Editing an antibody Fv against a phage tail tube protein

Target, phage tail tube protein: MNLSGFPTSSDIYLEVDGKKVAVVQSYSAKTSKTSQTVEAFGEDEPVATIPGQRTHVLELTRLYATDEAIRDGINFHDLEDFNLVICKPDRKIIYSGCQWSSIGETGALGAMVVEKITIVAAKRIEMKV

Starting Fv, numbered sequentially along each chain: VH: EVKLHQSGAELVNPGASVKISCKAPGYTYKEYTMEWVKQRPGHGLEWIGEIWMDDGDTNYNEKFKDKATFTADTSSNTAYMQLSSLTSDDSAVYYCAKDNFGYWGQGTTVTVSS VL: DIELTQSPSSMYASLGERVTITCKASQDIRKFVNWFQQKPGKSPKTLIYHSSILLDGVPSRFSGSGSGQDYSLIISSLEFEDMGIYYCLQFKNYPYTFGGGTKLELK

In silico complex, binder last:
């Protein structure tokens, strides 16, 4: 029997640039103090923070049918420099300056396709709602 | 709402030091920055620097590195800025701002008497 | 240092008018720009975080947009309470820098 009034995982959702990400199975987020400079190498996209910044890594797992890339209109391969928001009942956690760093797809015959996305964000703030 | 609470106005002599406090709400995870900003007429707004509230890591604007010193008391969510060797140029309103300028304190006026 | 140039430096506008304030950066700042409002004798209030994210409690008539070096704050229908000075701020690179401000007055 579920107790009303307590948040559950069904009360949390993710948005990418204001669009809700459909069929998210799980996410995790980790913040690290790693000094990496992008200016010298591969400099079109930062992987880590510029001076005084921390690196935020998110991993998402979402589930879709093979031909269902259209459901939420979000194709992570096409995204660059985006915002990702974790929407909780009482707070929003805003990750900005996001870049995907890896996108993997795993399928099994007769099963839904699993997409795993690793995202690196430049900034994180918490906003009360 | 998030409200930052700064210490009161200061009237100080040239050459003295002053320490301004900025307290964040008690419900805040600790991995955030407190930014410090100077405002006076004719000079606009100037970023002084920042401190990470969880480990005290600091980044200073080079212009202010010999003027300002940041400290933090993580357990009380309170950041401090000490201004040293005060001159009339240090007379200004000083603000703290939380989380990359998401929320601002009410300001602390520092007046250096001549 | 990244320089932010706000335009206009001051303006008069009528109630209900659409107002646009711009902020041009001296280099690409990748949407790391905030907009805030300051009324006389008051502390700043951030309206827009990271180019386009409206902070909680900010009226929906405010919006932000832009990319690269060019950013805008838009008030869709001006209200009396919107008078004050508007600033942009970049937090892409140290030192963080502010625009010179735009004073908005009732016509």
């Amino acid at each position: 029997m579920n107790l009303s009034g307590f948040p559950t995982s069904s009360d949390i959702y993710l948005e990418v640039d204001g669009k809700k990400v459909a069929v998210v199975q799980s996410y995790s987020a980790k913040t690290s103090k790693t000094s990496q400079t992008v200016e010298a190498f591969g400099e079109d996209e930062p992987v880590a923070t510029i001076p005084g910044q921390r690196t935020h890594v998110l991993e998402l797992t979402r589930l879709y049918a093979t031909d269902e890339a259209i459901r939420d209109g979000i194709n992570f391969h096409d995204l660059e420099d985006f915002n990702l928001v974790i929407c909780k009942p009482d707070r929003k956690i805003i990750y900005s300056g996001c870049q995907w760093s890896s996108i993997g797809e795993t399928g099994a015959l007769g099963a839904m396709v699993v997409e795993k996305i690793t995202i690196v964000a430049a900034k994180r703030i918490e906003m009360k709602v | 709402e998030v409200k930052l609470h700064q210490s009161g106005a200061e009237l100080v002599n040239p050459g003295a030091s002053v320490k301004i406090s900025c307290k964040a709400p008690g419900y805040t995870y600790k991995e955030y920055t407190m930014e410090w900003v100077k405002q006076r007429p004719g000079h606009g707004l100037e970023w002084i620097g920042e401190i990470w509230m969880d480990d005290g890591d600091t980044n200073y604007n080079e212009k202010f590195k010999d003027k300002a010193t940041f400290t933090a008391d993580t357990s009380s969510n309170t950041a401090y800025m000490q201004l040293s060797s005060l001159t009339s140029d240090d007379s200004a309103v000083y603000y703290c701002a939380k989380d990359n300028f998401g929320y601002w304190g009410q300001g602390t006026t520092v007046t250096v008497s001549s | 240092d990244i320089e932010l140039t706000q335009s206009p430096s001051s303006m008069y506008a009528s109630l209900g008018e659409r107002v646009t304030i711009t902020c041009k950066a001296s280099q690409d700042i990748r949407k790391f720009v905030n907009w805030f409002q300051q009324k006389p004798g008051k502390s700043p209030k951030t309206l827009i975080y990271h180019s386009s994210i409206l902070l909680d409690g900010v009226p929906s008539r405010f919006s932000g947009s832009g990319s690269g070096q060019d950013y805008s704050l838009i008030i869709s229908s001006l209200e009396f309470e919107d008078m004050g000075i508007y600033y942009c701020l970049q937090f892409k690179n140290y030192p963080y820098t502010f625009g010179g401000g735009t004073k908005l007055e009732l016509k």

Every structure and binding outcome described here was computed, and none was measured.

Step 1. Compared with the starting design, the Fv carrying heavy D55M and N100H showed essentially no change in predicted affinity. Heavy Asp55 had formed salt bridges with target Lys33 and Arg54, whereas methionine only grazed Arg54. Heavy His100 rested against target Lys123, which the asparagine had only brushed. Heavy Asp57 also picked up a bridge to target Arg54, and light Tyr49 reached target Ile94, so the new contacts may have offset the lost ones. The starting Fv remained the working design.

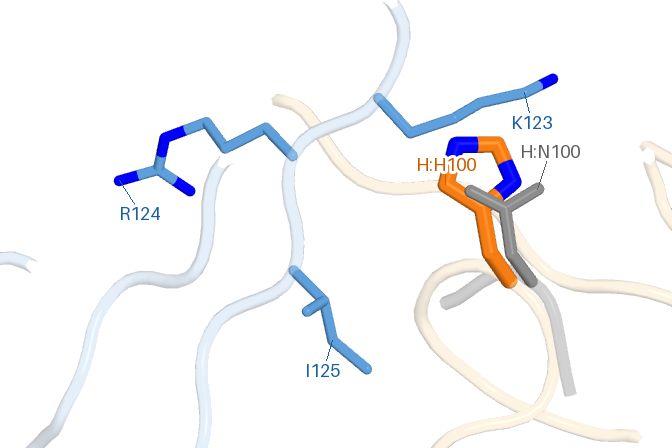
Heavy N100H beside target Lys123, Arg124 and Ile125, with the old side chain gray, the new one orange and the target residues blue. In every panel, a dashed line is a polar contact in that particular model; only those that persist from model to model count as bonds in the text.

Step 2. After light N93T, the Fv was predicted to be about level with the working design. Neither asparagine nor threonine made a lasting target contact from this CDR-L3 position, which probably explained why exchanging small polar groups mattered so little. The edit was not kept.

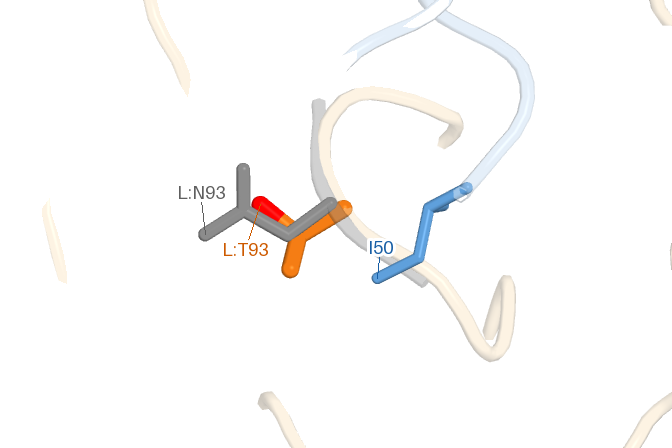
Light N93T with target Ile50.

Step 3. Against the working design, heavy D57W with light I53S was modelled as far weaker. Heavy Asp57 had paired with target Lys33, and light Ile53 had lain against target Asn83 and Ile94. The edited Fv could not be placed reliably, leaving no new contacts to read. Losing either the charge pair or the nonpolar cover could have been responsible, and both edits were dropped.

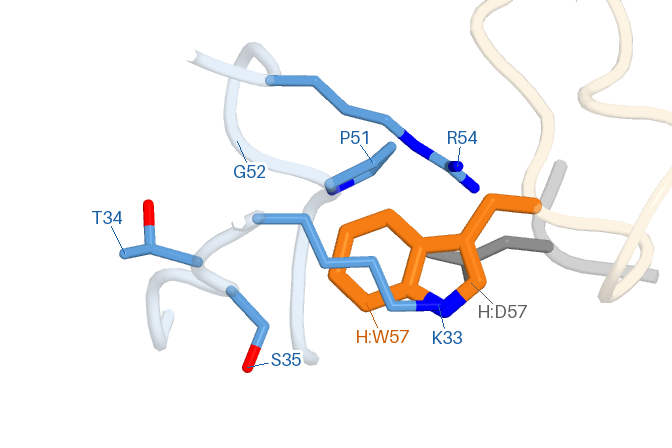
Heavy D57W with nearby target residues, including Lys33, Pro51 and Arg54.

Step 4. Predicted binding after light R30L and F32W was weaker. Light Arg30 had formed a salt bridge with target Asp81, which leucine hardly reached. Light Trp32 retained the phenylalanine's contacts with target Ala122 and Lys123 and spread onto Ser96 and Gly97. The wider footprint may have failed to repay the lost bridge, or the larger ring may have carried its own cost. Neither edit was retained.

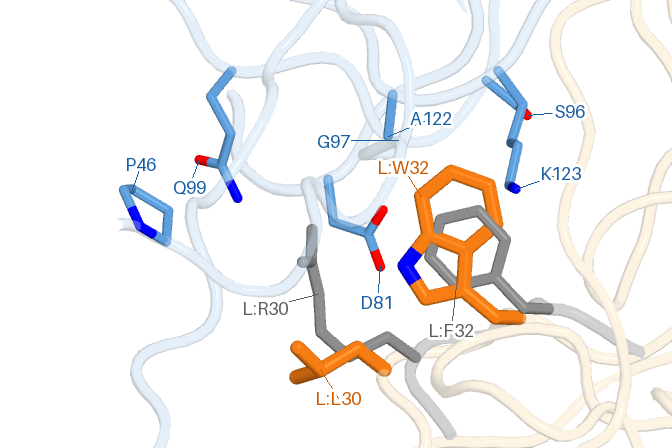
Light R30L and F32W among target residues including Asp81, Ser96, Gly97, Ala122 and Lys123.

Step 5. Relative to the working design, the Fv carrying light Y49D showed a large loss of predicted affinity. This framework tyrosine had leaned on target Ile125, and with aspartate the model settled on no trustworthy arrangement. A short carboxylate, costly to strip of water, was probably a poor substitute for a ring beside a hydrophobic side chain. The tyrosine stayed.

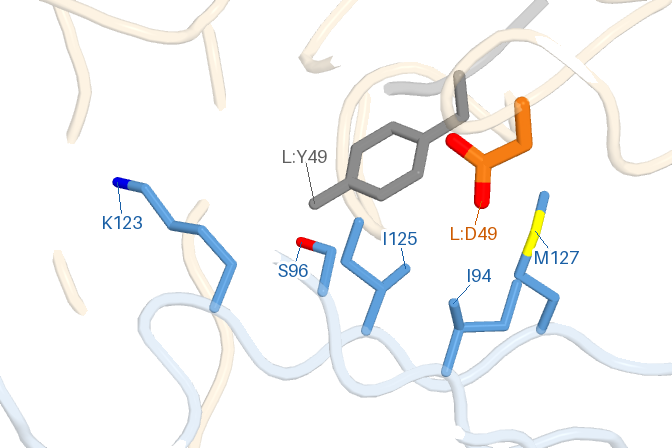
Light Y49D with target Ile94, Ser96, Lys123, Ile125 and Met127.

Step 6. After light L54I, computed affinity stayed roughly on a par with the working design. The CDR-L2 leucine had only skimmed target Met127, and isoleucine held no consistent contact, while light Tyr49 gained one with target Ile94. The position seemed too peripheral for a change in branching to matter, and the edit was set aside.

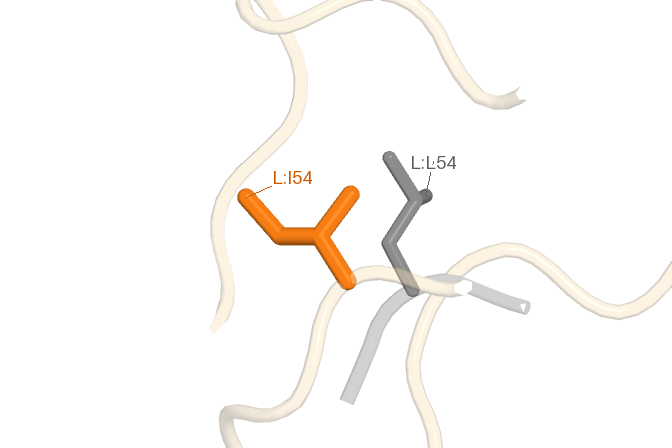
Light L54I, with no target residue near enough to be drawn.

Step 7. Heavy Y103R and the working design came out about equivalent in predicted binding. The CDR-H3 tyrosine had made only glancing contact with target Glu126, Met127 and Lys128. Arginine found no regular partner, even with that glutamate nearby, so apparently little was lost or gained. The working design was unchanged.

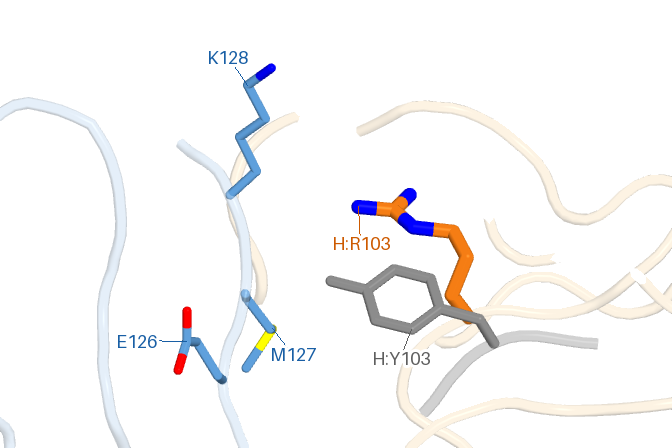
Heavy Y103R with target Glu126, Met127 and Lys128.

Step 8. Modelled binding after light Y49H was about the same. Histidine lay against target Ile125 as tyrosine had, and heavy Asn100 and Tyr103 gained hydrogen bonds to the target backbone at Arg124 and Lys128, respectively. Set beside the aspartate result, this suggested that a smaller ring could still cover the isoleucine adequately. The added bonds brought no evident benefit, and the edit was not carried forward.

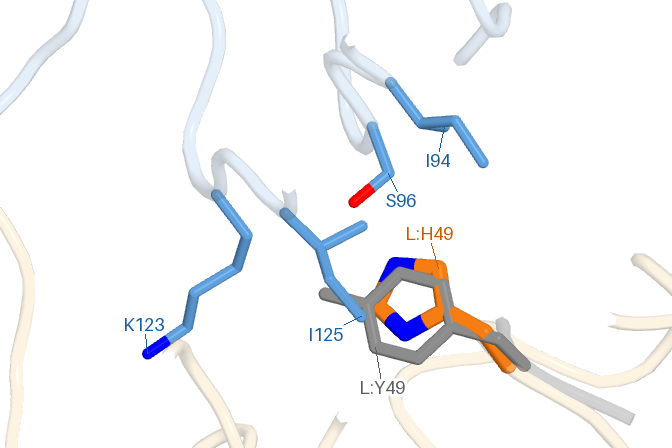
Light Y49H with target Ile94, Ser96, Lys123 and Ile125.

Step 9. In comparison with the working design, the Fv carrying light F91W lost predicted affinity. Light Phe91, in CDR-L3, had sat against target Lys123, but the tryptophan variant gave no dependable model of the complex. The indole may have been too bulky for the space beside that lysine, although there were no contacts to confirm it. The edit was discarded.

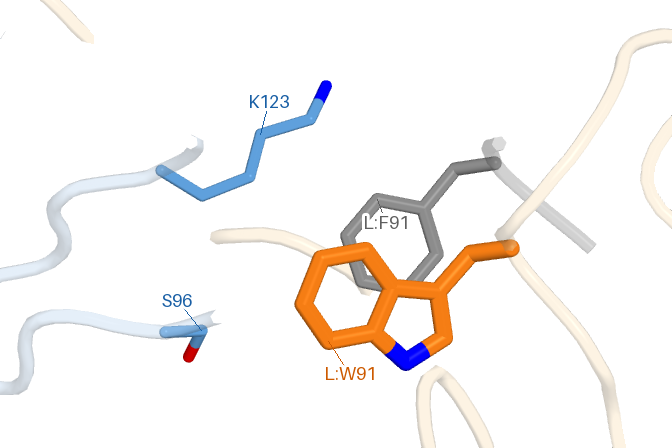
Light F91W with target Ser96 and Lys123.

Step 10. After heavy Y29D and W52Q, the Fv was expected to bind less tightly than the working design. Heavy Tyr29 had lain along target Arg124 and hydrogen-bonded to it, whereas aspartate put a negative charge close to target Glu126. Heavy Gln52 still touched target Arg54, as tryptophan had. New contacts from heavy Val2 and Tyr103 to target Lys128, and from light Tyr49 to target Ile94, did not compensate. Charge repulsion was a plausible cause, but so was the loss of either ring, and both edits were dropped.

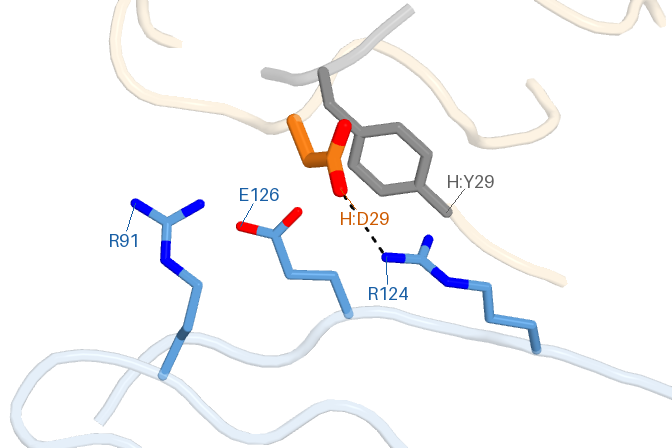
Heavy Y29D with target Arg91, Arg124 and Glu126.

Step 11. Against the working design, heavy Y29F was predicted to be stronger. Phenylalanine kept the CDR-H1 ring against target Arg124 but gave up the tyrosine's hydrogen bond, and light His50 lost its bond to target Asn83. These contacts did not explain the gain, though the hydroxyl may have cost more to desolvate than its bond returned. This variant became the working design.

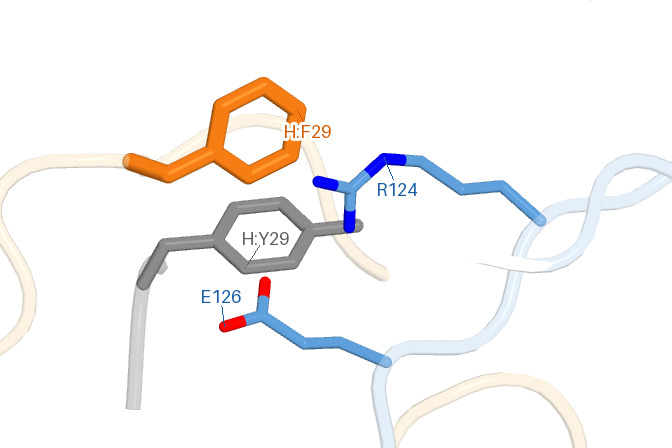
Heavy Y29F with target Arg124 and Glu126.

Step 12. Computed binding after light Y49M and Y94L was weaker. Light Met49 still met target Ile125, and light Leu94 still met target Gln53, as the tyrosines had. Heavy Asn59 gained a contact with target Gly52, while heavy Glu31 lost its packing against target Thr31. Flat rings may have fitted these surfaces better than aliphatic chains, but the effects of the edits could not be separated. Neither was kept.

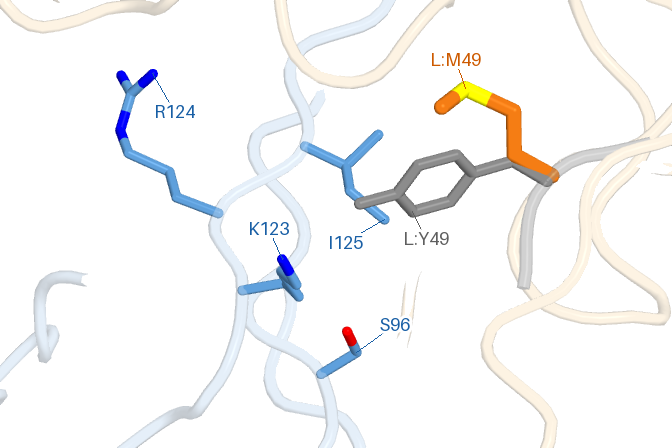
Light Y49M with target Ser96, Lys123, Arg124 and Ile125.

Step 13. Compared with the working design, the Fv carrying heavy E31D showed a loss of predicted affinity. The CDR-H1 glutamate had rested against target Thr31, and aspartate made a hydrogen bond to it instead. Since the charge was unchanged, the reach and packing of the extra methylene probably mattered. Glutamate was retained.

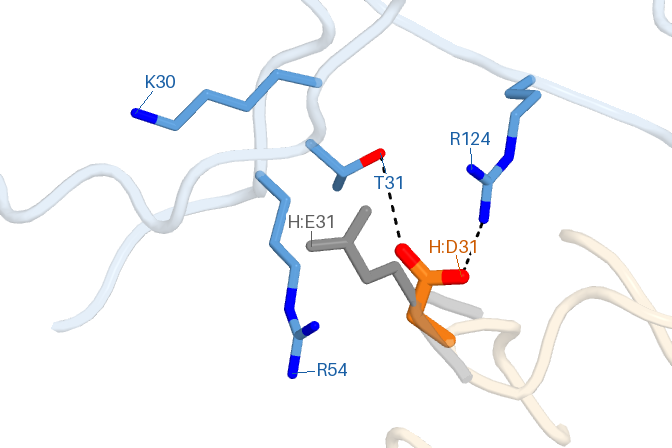
Heavy E31D with target Lys30, Thr31, Arg54 and Arg124.

Step 14. After light Y49W and F91L, the Fv gained predicted affinity over the working design. Where light Tyr49 had rested on target Ile125, tryptophan also covered Ile94, Ser96, Lys123 and Arg124. Light Leu91 preserved the phenylalanine's packing and backbone hydrogen bond with target Lys123. Heavy Asn100 settled against that lysine too, light Phe32 against target Gly97, and light Leu55 against target Ile125. The broad indole offered a plausible explanation, perhaps helped by room from the smaller leucine, but neither edit was tested alone. Both entered the working design.

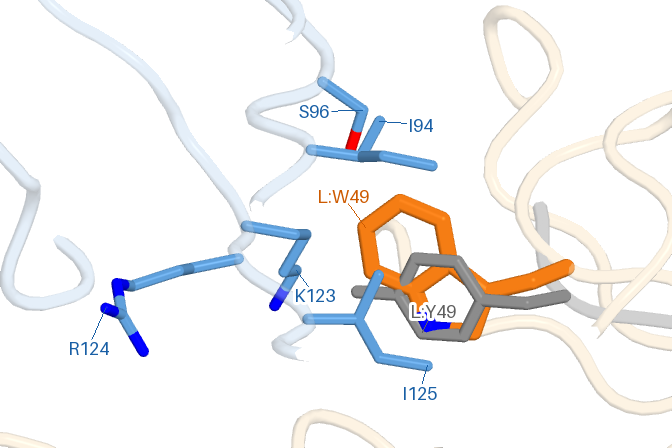
Light Y49W with target Ile94, Ser96, Lys123, Arg124 and Ile125.

Step 15. Set against the working design, heavy Y103S with light F32G was modelled as far weaker. Heavy Tyr103 had by now been lying on target Ile125, and light Phe32 on target Gly97, Ala122 and Lys123; neither replacement held a contact. Heavy Trp52 also came away from target Thr31 and His56, and heavy Asn100 stopped packing against target Lys123, although light His50 gained a hydrogen bond to the backbone of target Gly97. Removing both rings probably loosened the interface well beyond the edited sites, and the edits were rejected.

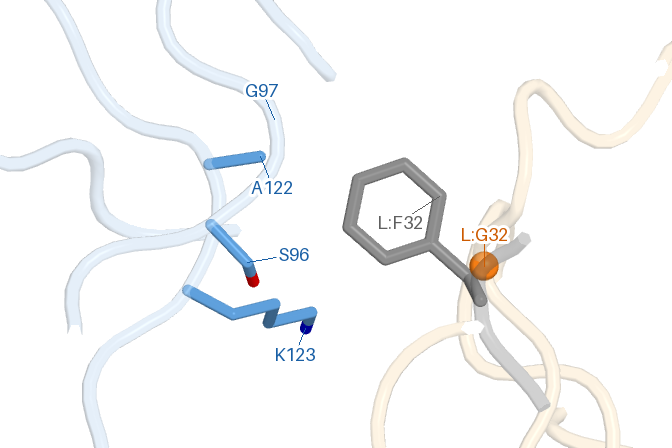
Light F32G with target Ser96, Gly97, Ala122 and Lys123.

The best design overall carried heavy Y29F with light Y49W and F91L. It was predicted to bind far better than the starting Fv, with moderate confidence in the modelled interface.

Final Fv: VH: EVKLHQSGAELVNPGASVKISCKAPGYTFKEYTMEWVKQRPGHGLEWIGEIWMDDGDTNYNEKFKDKATFTADTSSNTAYMQLSSLTSDDSAVYYCAKDNFGYWGQGTTVTVSS VL: DIELTQSPSSMYASLGERVTITCKASQDIRKFVNWFQQKPGKSPKTLIWHSSILLDGVPSRFSGSGSGQDYSLIISSLEFEDMGIYYCLQLKNYPYTFGGGTKLELK

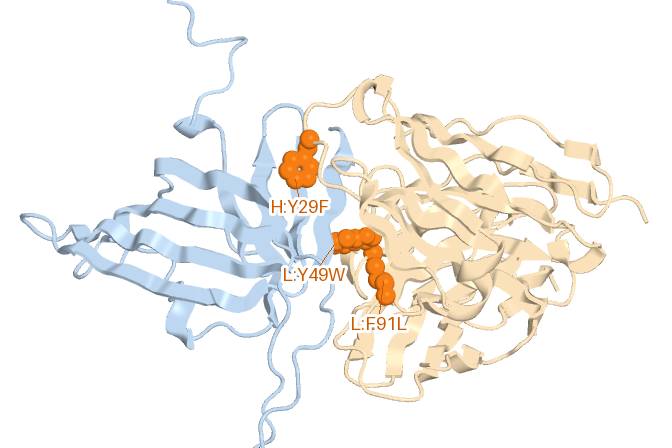
The whole final complex, with the target pale blue, the Fv pale orange and the side chains that differ from the start shown as orange spheres.

The predictions favored broad aromatic and nonpolar cover over the target strand from Ala122 to Met127 and the neighboring Ile94 and Ser96. Light position 49 did best with a ring, particularly tryptophan paired with leucine at light 91. Light Phe32, Ile53 and Leu55 and heavy Tyr103 completed that cover, while heavy Asp99 and Asn100 hydrogen-bonded to the strand's backbone. At heavy 29, phenylalanine was preferred to tyrosine against target Arg124.

Around this patch, the favored design kept complementary charges: heavy Asp54 and Asp55 against target Arg54, heavy Asp57 against target Lys33, and light Arg30 against target Asp81. Of these, heavy Asp55 appeared replaceable, at least alongside heavy N100H. The design also kept the longer acid at heavy 31 and tryptophan at heavy 52 beside target Thr31, with light Tyr94 and Tyr96 meeting target Gln53.

The predictions argued against aspartate at light 49 or heavy 31, and against tryptophan at light 91. Less directly, the paired edits cautioned against placing an acid near target Glu126, giving up the salt bridges of heavy Asp57 or light Arg30, and trimming large contacting side chains to serine or glycine.